An asparagine on a loop of human MKRN2 opposite strand protein (MKRN2OS) sits among the light-chain residues of a designed antibody Fv, next to a hydrophobic patch edged with charged side chains. All structures and binding effects here are computed, not measured, and may be mistaken.

Target: MHCAEAGKALIKFNHCEKYIYSFSVPQCCPLCQQDLGSRKLEDAPVSIANPFTNGHQEKCSFLLRPTQGTFLREYDGRSDLHVGITNTNGVVYNYSAHGVQRDGEGWEESISIPLLQPNMYGMMEQWDKYLEDFSTSGAWLPHRYEDNHHNCYSYALTFINCVLMAEGRQQLDKGEFTEKYVVPRTRLASKFITLYRAIREHGFYVTDCPQQQAQPPEGGGLC

Starting Fv: VH: QVQLVQSGAEVKKPGATVKISCKVSGYTFTDYYMHWVQQAPGKGLEWMGYINPNSGYTKYDPKFQGRVTITADTSTDTAYMELSSLRSEDTAVYYCARGGSHDWYEGDNYFDYWGQGTLVTVSS VL: DIVMTQSPDSLAVSLGERATINCKSSQSVLYSSNNKNYLAWYQQKPGQPPKLLIYWASTRESGVPDRFSGSGSGTDFTLTISSLQAEDVAVYYCQQYYDYWTFGQGTKLEQL

Backbone model:
């Protein structure tokens, strides 16, 4: 199975008045068995980008991963997600009941939200210092961890707001950040997981053509 | 309709200070960066700096660092640019320009509305 | 500093003809995370402030005629006026907004 690895895209193509999702254009239509070689398709296949990336290759980014397991193989859509912040070297700073961890591994299949925009690049030179100083404060000791108000998410968002303040930008509350930046990405991830698993199990996935609604999966909780 | 209206032309002697105003209307002043741009006679455009009127945060081009001060008065929706230790080569038209929203993810840093310009003449 | 270089410095074009202005940046202004080129084009007529024409290299600002188009990516960009009109006589500036804000030196477009 050539699509077992993270980073691979899916495709969607139209045949037999259906949308067919697969890892690649098959030799024959899985519905009617007609040969699809030599451009028998009316419309070009559409690539569906993989929403997951190796978080250790992301600089200055907000990352999400399942607390347990991986998105594509194990995530059930309801279990908690864990979050962290990458430094300029892809080390993931994350807060838990064990305090702030600096992970060099374990985030290879993550949802990534870049935190620096162009014209914030002077902040990149200070990023690692700011993140380290923030992380060594007494606010993030293990015994201060609390599931509802002082957790991995509040750690990451508090740091983001420190960066935004340093750049003269508007602060974000938890609801704004979650609705605007997190939910759209977790929604896309949930759709991708559903498609990926169906294709992995059956070789393809089929929906009705454009008059039909896609089946939306539900997102998981955040820590 | 968005408008940026600048104060009138000024004639200054070398070593003096000039302060130019830029009064806005037609939008929420505190939601957008305000930039200042210099254009010497017959020359191109040069960015000087910006202010976030909501926080008062400023950033300057190193070329002007130490001589330029940008401020904002949110009670009158007016931005100001003050240039000190004037020289003859500071003779130019000075523009205020609205930058992008400072909302985090929009990333719009181009200048969509400009003031009419203020000519500052520095005569030796 | 990202240096922006325009060519030509001046250009004479007959009414109805195509005008092409090039802009080259000393460093890429393409941000890989959002796949956008942080490049704008401005028009400036005598005695007037600059007017925004194009942003993100190819997106036309509202109210700008469709004869204006922008193209290119990374370090090489082009502004095209498909059919010159008399009102298009102006100086044109490219600007990068990826790292600070720097403008090209300008291209003076004249009617031949």
């Amino acid at each position: 199975m050539h699509c077992a690895e993270a980073g691979k895209a899916l495709i969607k193509f139209n045949h037999c008045e259906k949308y067919i999702y697969s890892f690649s254009v098959p030799q024959c239509c899985p519905l009617c068995q007609q040969d699809l070689g030599s451009r028998k398709l009316e419309d070009a296949p559409v690539s569906i980008a993989n929403p997951f990336t190796n978080g250790h290759q992301e600089k200055c980014s907000f990352l999400l991963r399942p607390t347990q397991g991986t998105f594509l193989r194990e995530y059930d859509g309801r279990s908690d997600l864990h979050v962290g912040i990458t430094n300029t070297n892809g080390v993931v700073y994350n807060y838990s009941a064990h305090g702030v961890q600096r992970d060099g591994e374990g985030w290879e299949e993550s949802i990534s939200i870049p935190l620096l925009q162009p014209n914030m690049y002077g902040m990149m030179e200070q990023w690692d210092k700011y993140l380290e100083d923030f992380s060594t404060s007494g606010a993030w000791l293990p015994h201060r961890y609390e599931d509802n108000h002082h957790n991995c998410y509040s750690y990451a968002l508090t740091f983001i707001n420190c960066v935004l303040m340093a750049e003269g930008r508007q602060q974000l509350d938890k609801g704004e950040f979650t609705e605007k930046y997190v939910v759209p990405r977790t929604r896309l991830a949930s759709k991708f997981i559903t498609l990926y698993r169906a294709i992995r199990e059956h070789g393809f996935y089929v929906t009705d053509c454009p008059q039909q609604q896609a089946q939306p999966p539900e997102g998981g909780g955040l820590c | 309709q968005v408008q940026l209206v600048q104060s009138g032309a000024e004639v200054k002697k070398p070593g003096a200070t000039v302060k130019i105003s830029c009064k806005v209307s037609g939008y929420t002043f505190t939601d957008y960066y305000m930039h200042w741009v210099q254009q010497a006679p017959g020359k191109g455009l040069e960015w000087m700096g910006y202010i976030n009127p909501n926080s008062g945060y400023t950033k300057y081009d190193p070329k002007f660092q130490g001589r330029v001060t940008i401020t904002a008065d949110t009670s009158t929706d007016t931005a100001y640019m003050e240039l000190s230790s004037l020289r003859s080569e500071d003779t130019a038209v000075y523009y205020c320009a609205r930058g992008g929203s400072h909302d985090w993810y929009e990333g719009d840093n181009y200048f969509d509305y400009w003031g009419q310009g203020t000519l500052v003449t520095v005569s030796s | 500093d990202i240096v922006m270089t325009q060519s030509p410095d001046s250009l004479a074009v007959s009414l109805g003809e195509r005008a092409t202005i090039n802009c080259k940046s000393s460093q890429s202004v393409l941000y890989s995370s959002n796949n956008k080129n942080y490049l704008a084009w401005y028009q400036q007529k005598p005695g007037q402030p600059p007017k925004l024409l194009i942003y993100w290299a190819s997106t036309r600002e509202s109210g700008v005629p469709d004869r204006f188009s922008g193209s290119g990516s990374g370090t090489d960009f082009t502004l095209t006026i498909s059919s010159l009109q008399a009102e298009d006589v102006a100086v044109y500036y490219c600007q990068q907004y990826y790292d600070y804000w720097t403008f090209g030196q300008g291209t003076k477009l004249e009617q031949l």

Numbering is sequential along each chain, with no antibody scheme, and binder residues are marked heavy or light. At the start, light CDR3 surrounds target Asn119, light tyrosines flank target Pro118, and heavy Trp104 lies in the patch.

Q: Does heavy p.His102Tyr + heavy p.Asp108Tyr + heavy p.Tyr110Ala raise, lower or preserve binding?

A: It lowers predicted binding. In the starting CDR3, heavy His102 grazes target Gly168, Arg169 and Gln170, while the other two positions have no stable partner. The mutant cannot be placed reliably, so contacts cannot identify the culprit.

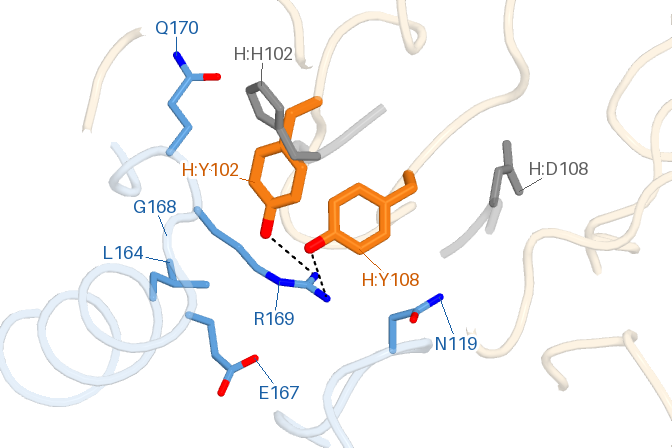
Heavy p.His102Tyr + heavy p.Asp108Tyr, with old side chains gray, new ones orange, and target residues including Asn119, Arg169 and Gln170 blue. Here and below, any dashes link polar atoms that lie close in one sampled model; some don't hold up in repeat predictions, and the text doesn't count them.

Q: What is the impact of heavy p.His102Tyr + heavy p.Tyr110Ala + light p.Asp99Glu?

A: Slightly positive in the prediction, and all three are kept. Heavy Tyr102 rests its larger ring against target Gln170, light Glu99 brushes target Met120 and Tyr121 as well as Asn119, and heavy position 110 stays unengaged. Both heavy mutations were in the previous mutant, which casts suspicion on replacing heavy Asp108 there.

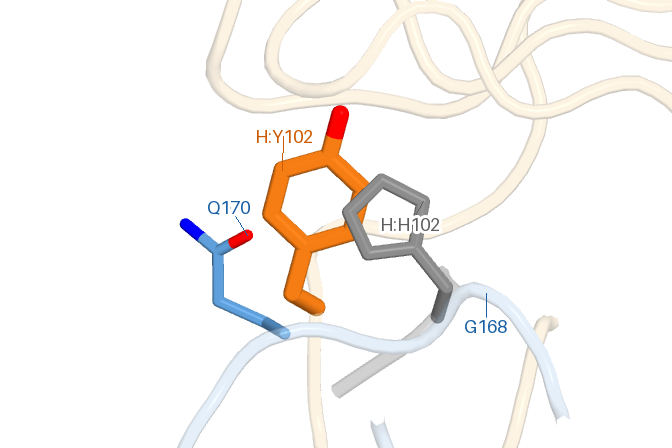
Heavy p.His102Tyr beside target Gly168 and Gln170.

Q: Would heavy p.Gly107Ala + light p.Glu99Asp bind less well than the best design so far?

A: Yes, it is predicted to bind less well. Heavy Gly107 skims target Arg169, and light Glu99 makes only glancing contacts. The mutant has no dependable pose, but a methyl group in place of glycine's hydrogen might crowd or reshape heavy CDR3.

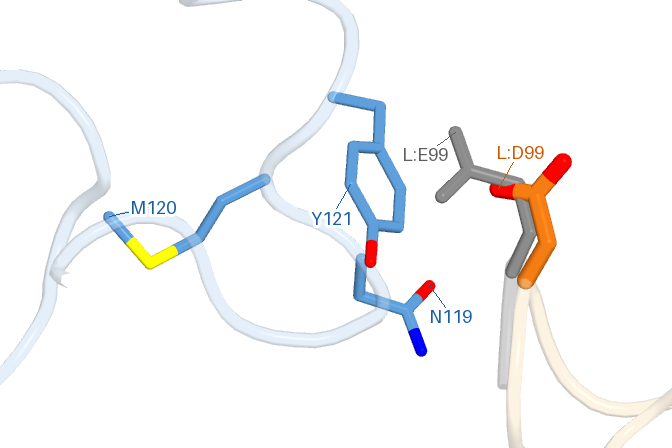
Light p.Glu99Asp beside target Asn119, Met120 and Tyr121.

Q: Does light p.Tyr31Asp + light p.Tyr98Gln strengthen, weaken or preserve binding?

A: It weakens predicted binding greatly. Both tyrosines press against target Pro118. Light Tyr31 also hydrogen-bonds to the target's Leu116 backbone, and light Tyr98 to its Asn119 and Tyr121. No convincing pose emerges, plausibly because smaller polar side chains cannot replace flat rings against a proline.

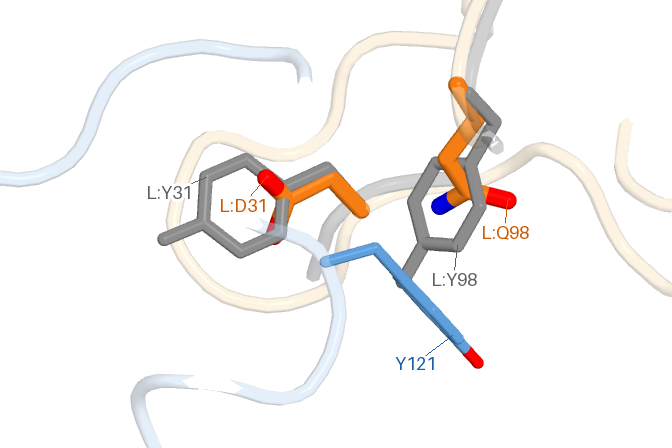
Light p.Tyr31Asp + light p.Tyr98Gln near target Tyr121, with the old binder overlaid on the new pose.

Q: How does light p.Ser33Tyr + light p.Glu99Asp affect binding?

A: The predicted effect is slightly positive, and both carry forward. Light Tyr33 leans on target Pro114, which serine hardly reaches, while light Asp99 retreats to a faint contact with target Asn119. The added packing may help, though neither mutation is tested alone.

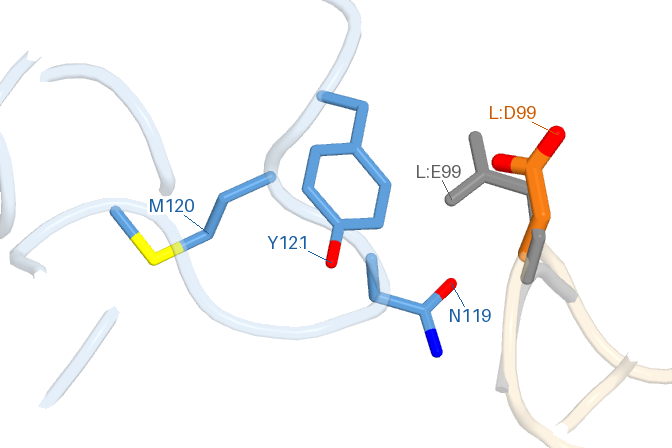
Light p.Glu99Asp with target Asn119, Met120 and Tyr121.

Q: Would heavy p.Ser101Thr + heavy p.Ala110Pro + light p.Tyr33Ser bind less well?

A: No, about as well by prediction, and the mutant is set aside. Neither heavy position engages the target, and light Ser33 gives up the packing on target Pro114. Hydrogen bonds gained by heavy Tyr102 and Trp104 may compensate, although heavy Asp103 loses its bond to target Tyr181 and nears the like-charged target Glu176.

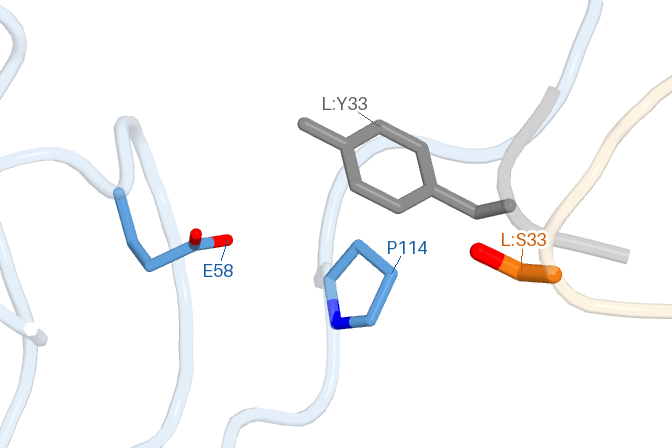
Light p.Tyr33Ser near target Glu58 and Pro114.

Q: Does heavy p.Ser101Asp + light p.Tyr33Asp raise, lower or preserve binding?

A: It raises predicted binding, giving a new best design so far. Light Asp33 retains contact with target Pro114 and adds a salt bridge to target Arg185. That charge pairing is a likely contributor, since heavy position 101 still has no steady partner. Elsewhere, heavy Trp104 gains a hydrogen bond to the target's Leu115 backbone, and light Tyr31 switches its bond from target Leu116 to Gln117.

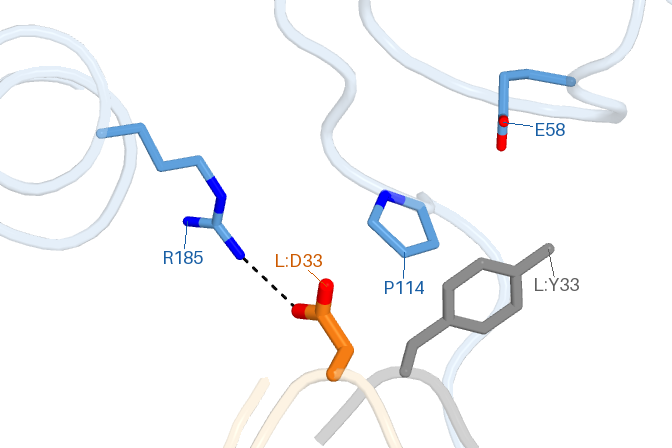
Light p.Tyr33Asp with target Glu58, Pro114 and Arg185.

Q: What is the effect of heavy p.Ser55Asn + light p.Tyr31Ile?

A: Strongly negative, the prediction says. Heavy Ser55 has no lasting contact to lose, whereas light Tyr31 covers target Gln117 and Pro118. Isoleucine is hydrophobic but lacks both the ring and the hydrogen-bonding hydroxyl. That is the likelier cause, although the mutant's pose is too uncertain to check.

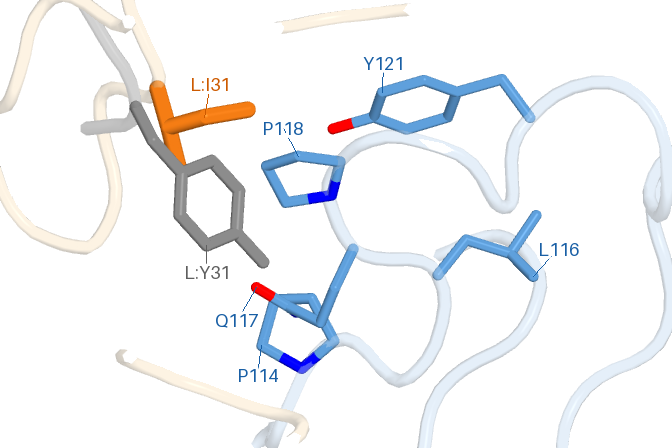
Light p.Tyr31Ile beside target Leu116, Gln117 and Pro118.

Q: Would heavy p.Ser55Thr + heavy p.Asp101Thr bind less well than the best design so far?

A: No, it is predicted to bind slightly better, and both stay. Neither position holds a steady target contact before or after, so contacts do not explain the gain.

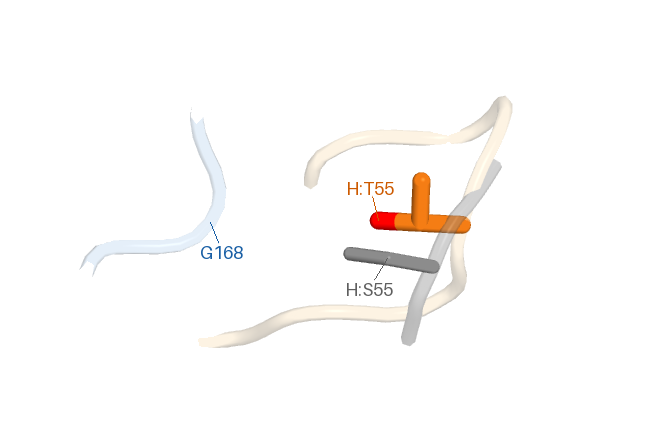
Heavy p.Ser55Thr near target Gly168.

Q: Does heavy p.Tyr102His increase, reduce or preserve binding?

A: It roughly preserves predicted binding, so tyrosine remains. Packing against target Gln170 gives way to a backbone-to-backbone hydrogen bond with it. Neighbouring heavy Asp103 trades its links to target Lys180 and Tyr181 for a backbone bond to target Arg169, and these exchanges seem to balance.

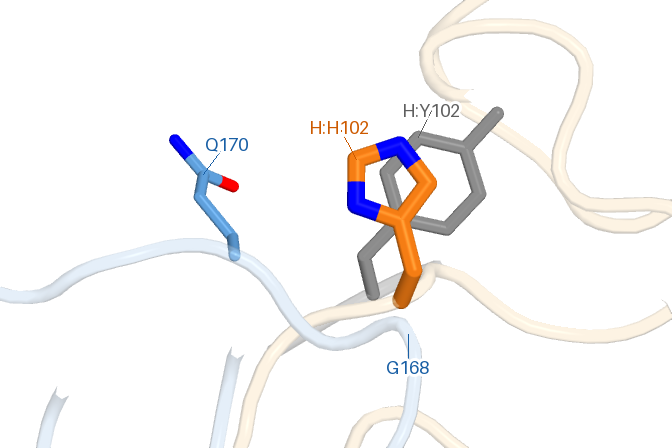
Heavy p.Tyr102His beside target Gly168 and Gln170.

Q: How would you describe the impact of heavy p.Asp103Glu?

A: Positive, as modelled, and it is adopted. Aspartate forms a salt bridge with target Lys180 and a hydrogen bond with target Tyr181. Glutamate makes neither, bonding instead through its backbone to target Arg169. The longer side chain may let the loop settle better, but contacts alone do not explain why.

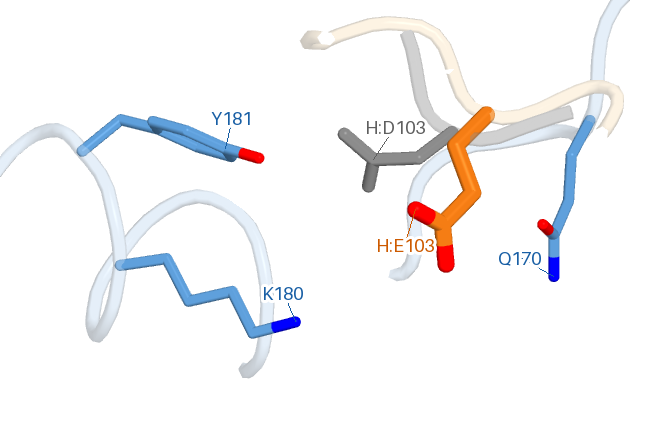
Heavy p.Asp103Glu with target Gln170, Lys180 and Tyr181.

Q: Would heavy p.Lys59Tyr bind less well?

A: No, predicted binding is about the same, and lysine stays. Its salt bridge to target Glu167 disappears, tyrosine finds no stable partner, and heavy Glu103 and light Tyr98 lose backbone hydrogen bonds. The bridge appears dispensable here, as can happen when water competes for the charges.

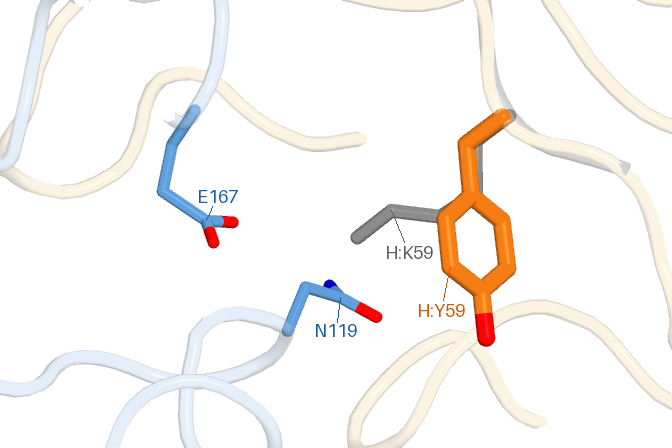
Heavy p.Lys59Tyr near target Asn119 and Glu167.

Q: Does heavy p.Thr55Lys + light p.Ser32Glu raise, lower or preserve binding?

A: It lowers predicted binding. Neither original residue engages the target, and of the new ones only heavy Lys55 brushes it, at Gln171. Meanwhile, heavy Lys59 loses its bridge to target Glu167, and heavy Glu103 its bond to target Arg169. The previous mutant tolerates both losses, so they cannot fully explain this decline.

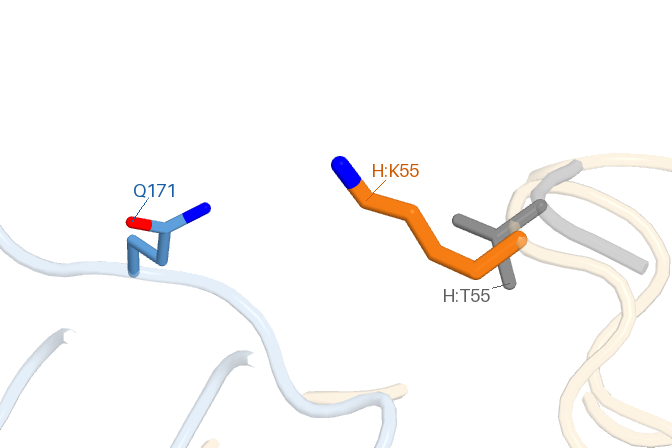
Heavy p.Thr55Lys beside target Gln171.

Q: What impact does light p.Tyr38Met have?

A: A strongly negative one on predicted binding. Light Tyr38 sits against target Pro118, and with methionine the Fv finds no reliable placement. This lone mutation suggests that a flexible hydrophobic chain cannot stand in for a ring beside the proline.

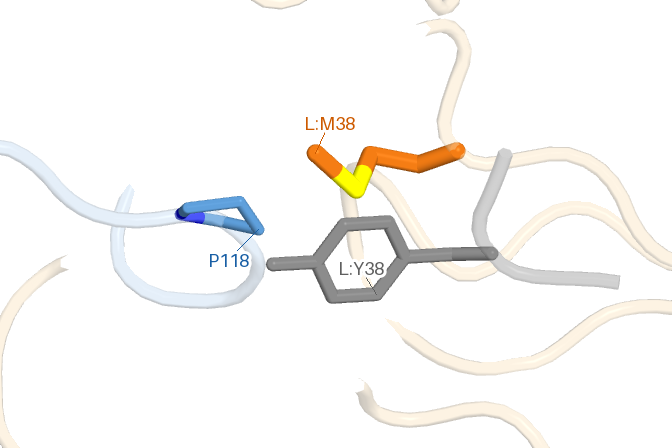
Light p.Tyr38Met beside target Pro118.

Q: Would heavy p.His35Tyr + heavy p.Glu103Asp bind less well than the best design so far?

A: Yes, far less well in the prediction. Heavy Asp103 swaps the bond to target Arg169 for one to target Tyr181, undoing a favorable mutation. Heavy position 35 has no steady target contact either way, but a bulkier ring could displace its neighbours. Consistent with that, packing shifts, and heavy Tyr102 and Trp104 lose hydrogen bonds to the target backbone.

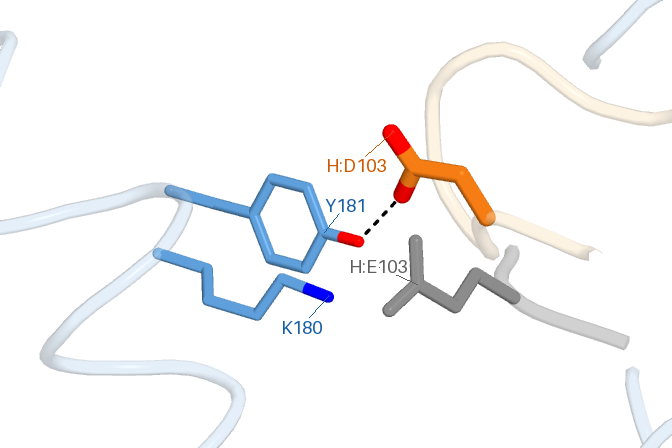
Heavy p.Glu103Asp near target Lys180 and Tyr181, with the old binder overlaid on the new pose.

The overall best design carries heavy p.Ser55Thr + p.Ser101Thr + p.His102Tyr + p.Asp103Glu + p.Tyr110Ala, together with light p.Ser33Asp. It is predicted to bind far better than the start, with moderate confidence in the interface.

Final Fv: VH: QVQLVQSGAEVKKPGATVKISCKVSGYTFTDYYMHWVQQAPGKGLEWMGYINPNTGYTKYDPKFQGRVTITADTSTDTAYMELSSLRSEDTAVYYCARGGTYEWYEGDNAFDYWGQGTLVTVSS VL: DIVMTQSPDSLAVSLGERATINCKSSQSVLYSDNNKNYLAWYQQKPGQPPKLLIYWASTRESGVPDRFSGSGSGTDFTLTISSLQAEDVAVYYCQQYYDYWTFGQGTKLEQL

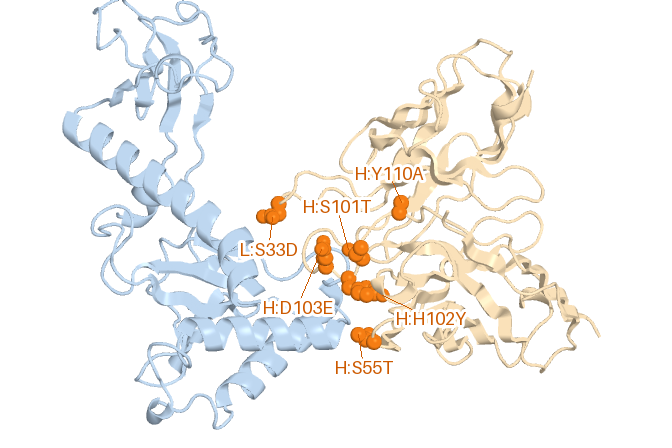
The final complex, with the target pale blue, the binder pale orange and side chains that differ from the start as orange spheres.

The predictions favor tyrosines at light 31, 38 and 98 around target Pro118, with light CDR3 backbone bonds holding target Asn119. Heavy Trp104, never varied, supplies a large aromatic surface against target Leu115, Leu164, Leu172, Phe177 and Tyr181. Acidic residues suit the edges: light Asp33 pairs with target Arg185, heavy Asp108 pairs with target Arg169, and glutamate is preferred to aspartate at heavy 103. Heavy 102 accepts tyrosine or histidine, and heavy 59 lysine or tyrosine.

The predictions chiefly disfavor non-aromatic replacements for the tyrosines around the proline. On weaker evidence from combined mutations, they also discourage extra bulk at heavy 35, 107 and 108, and adding lysine at heavy 55 together with glutamate at light 32.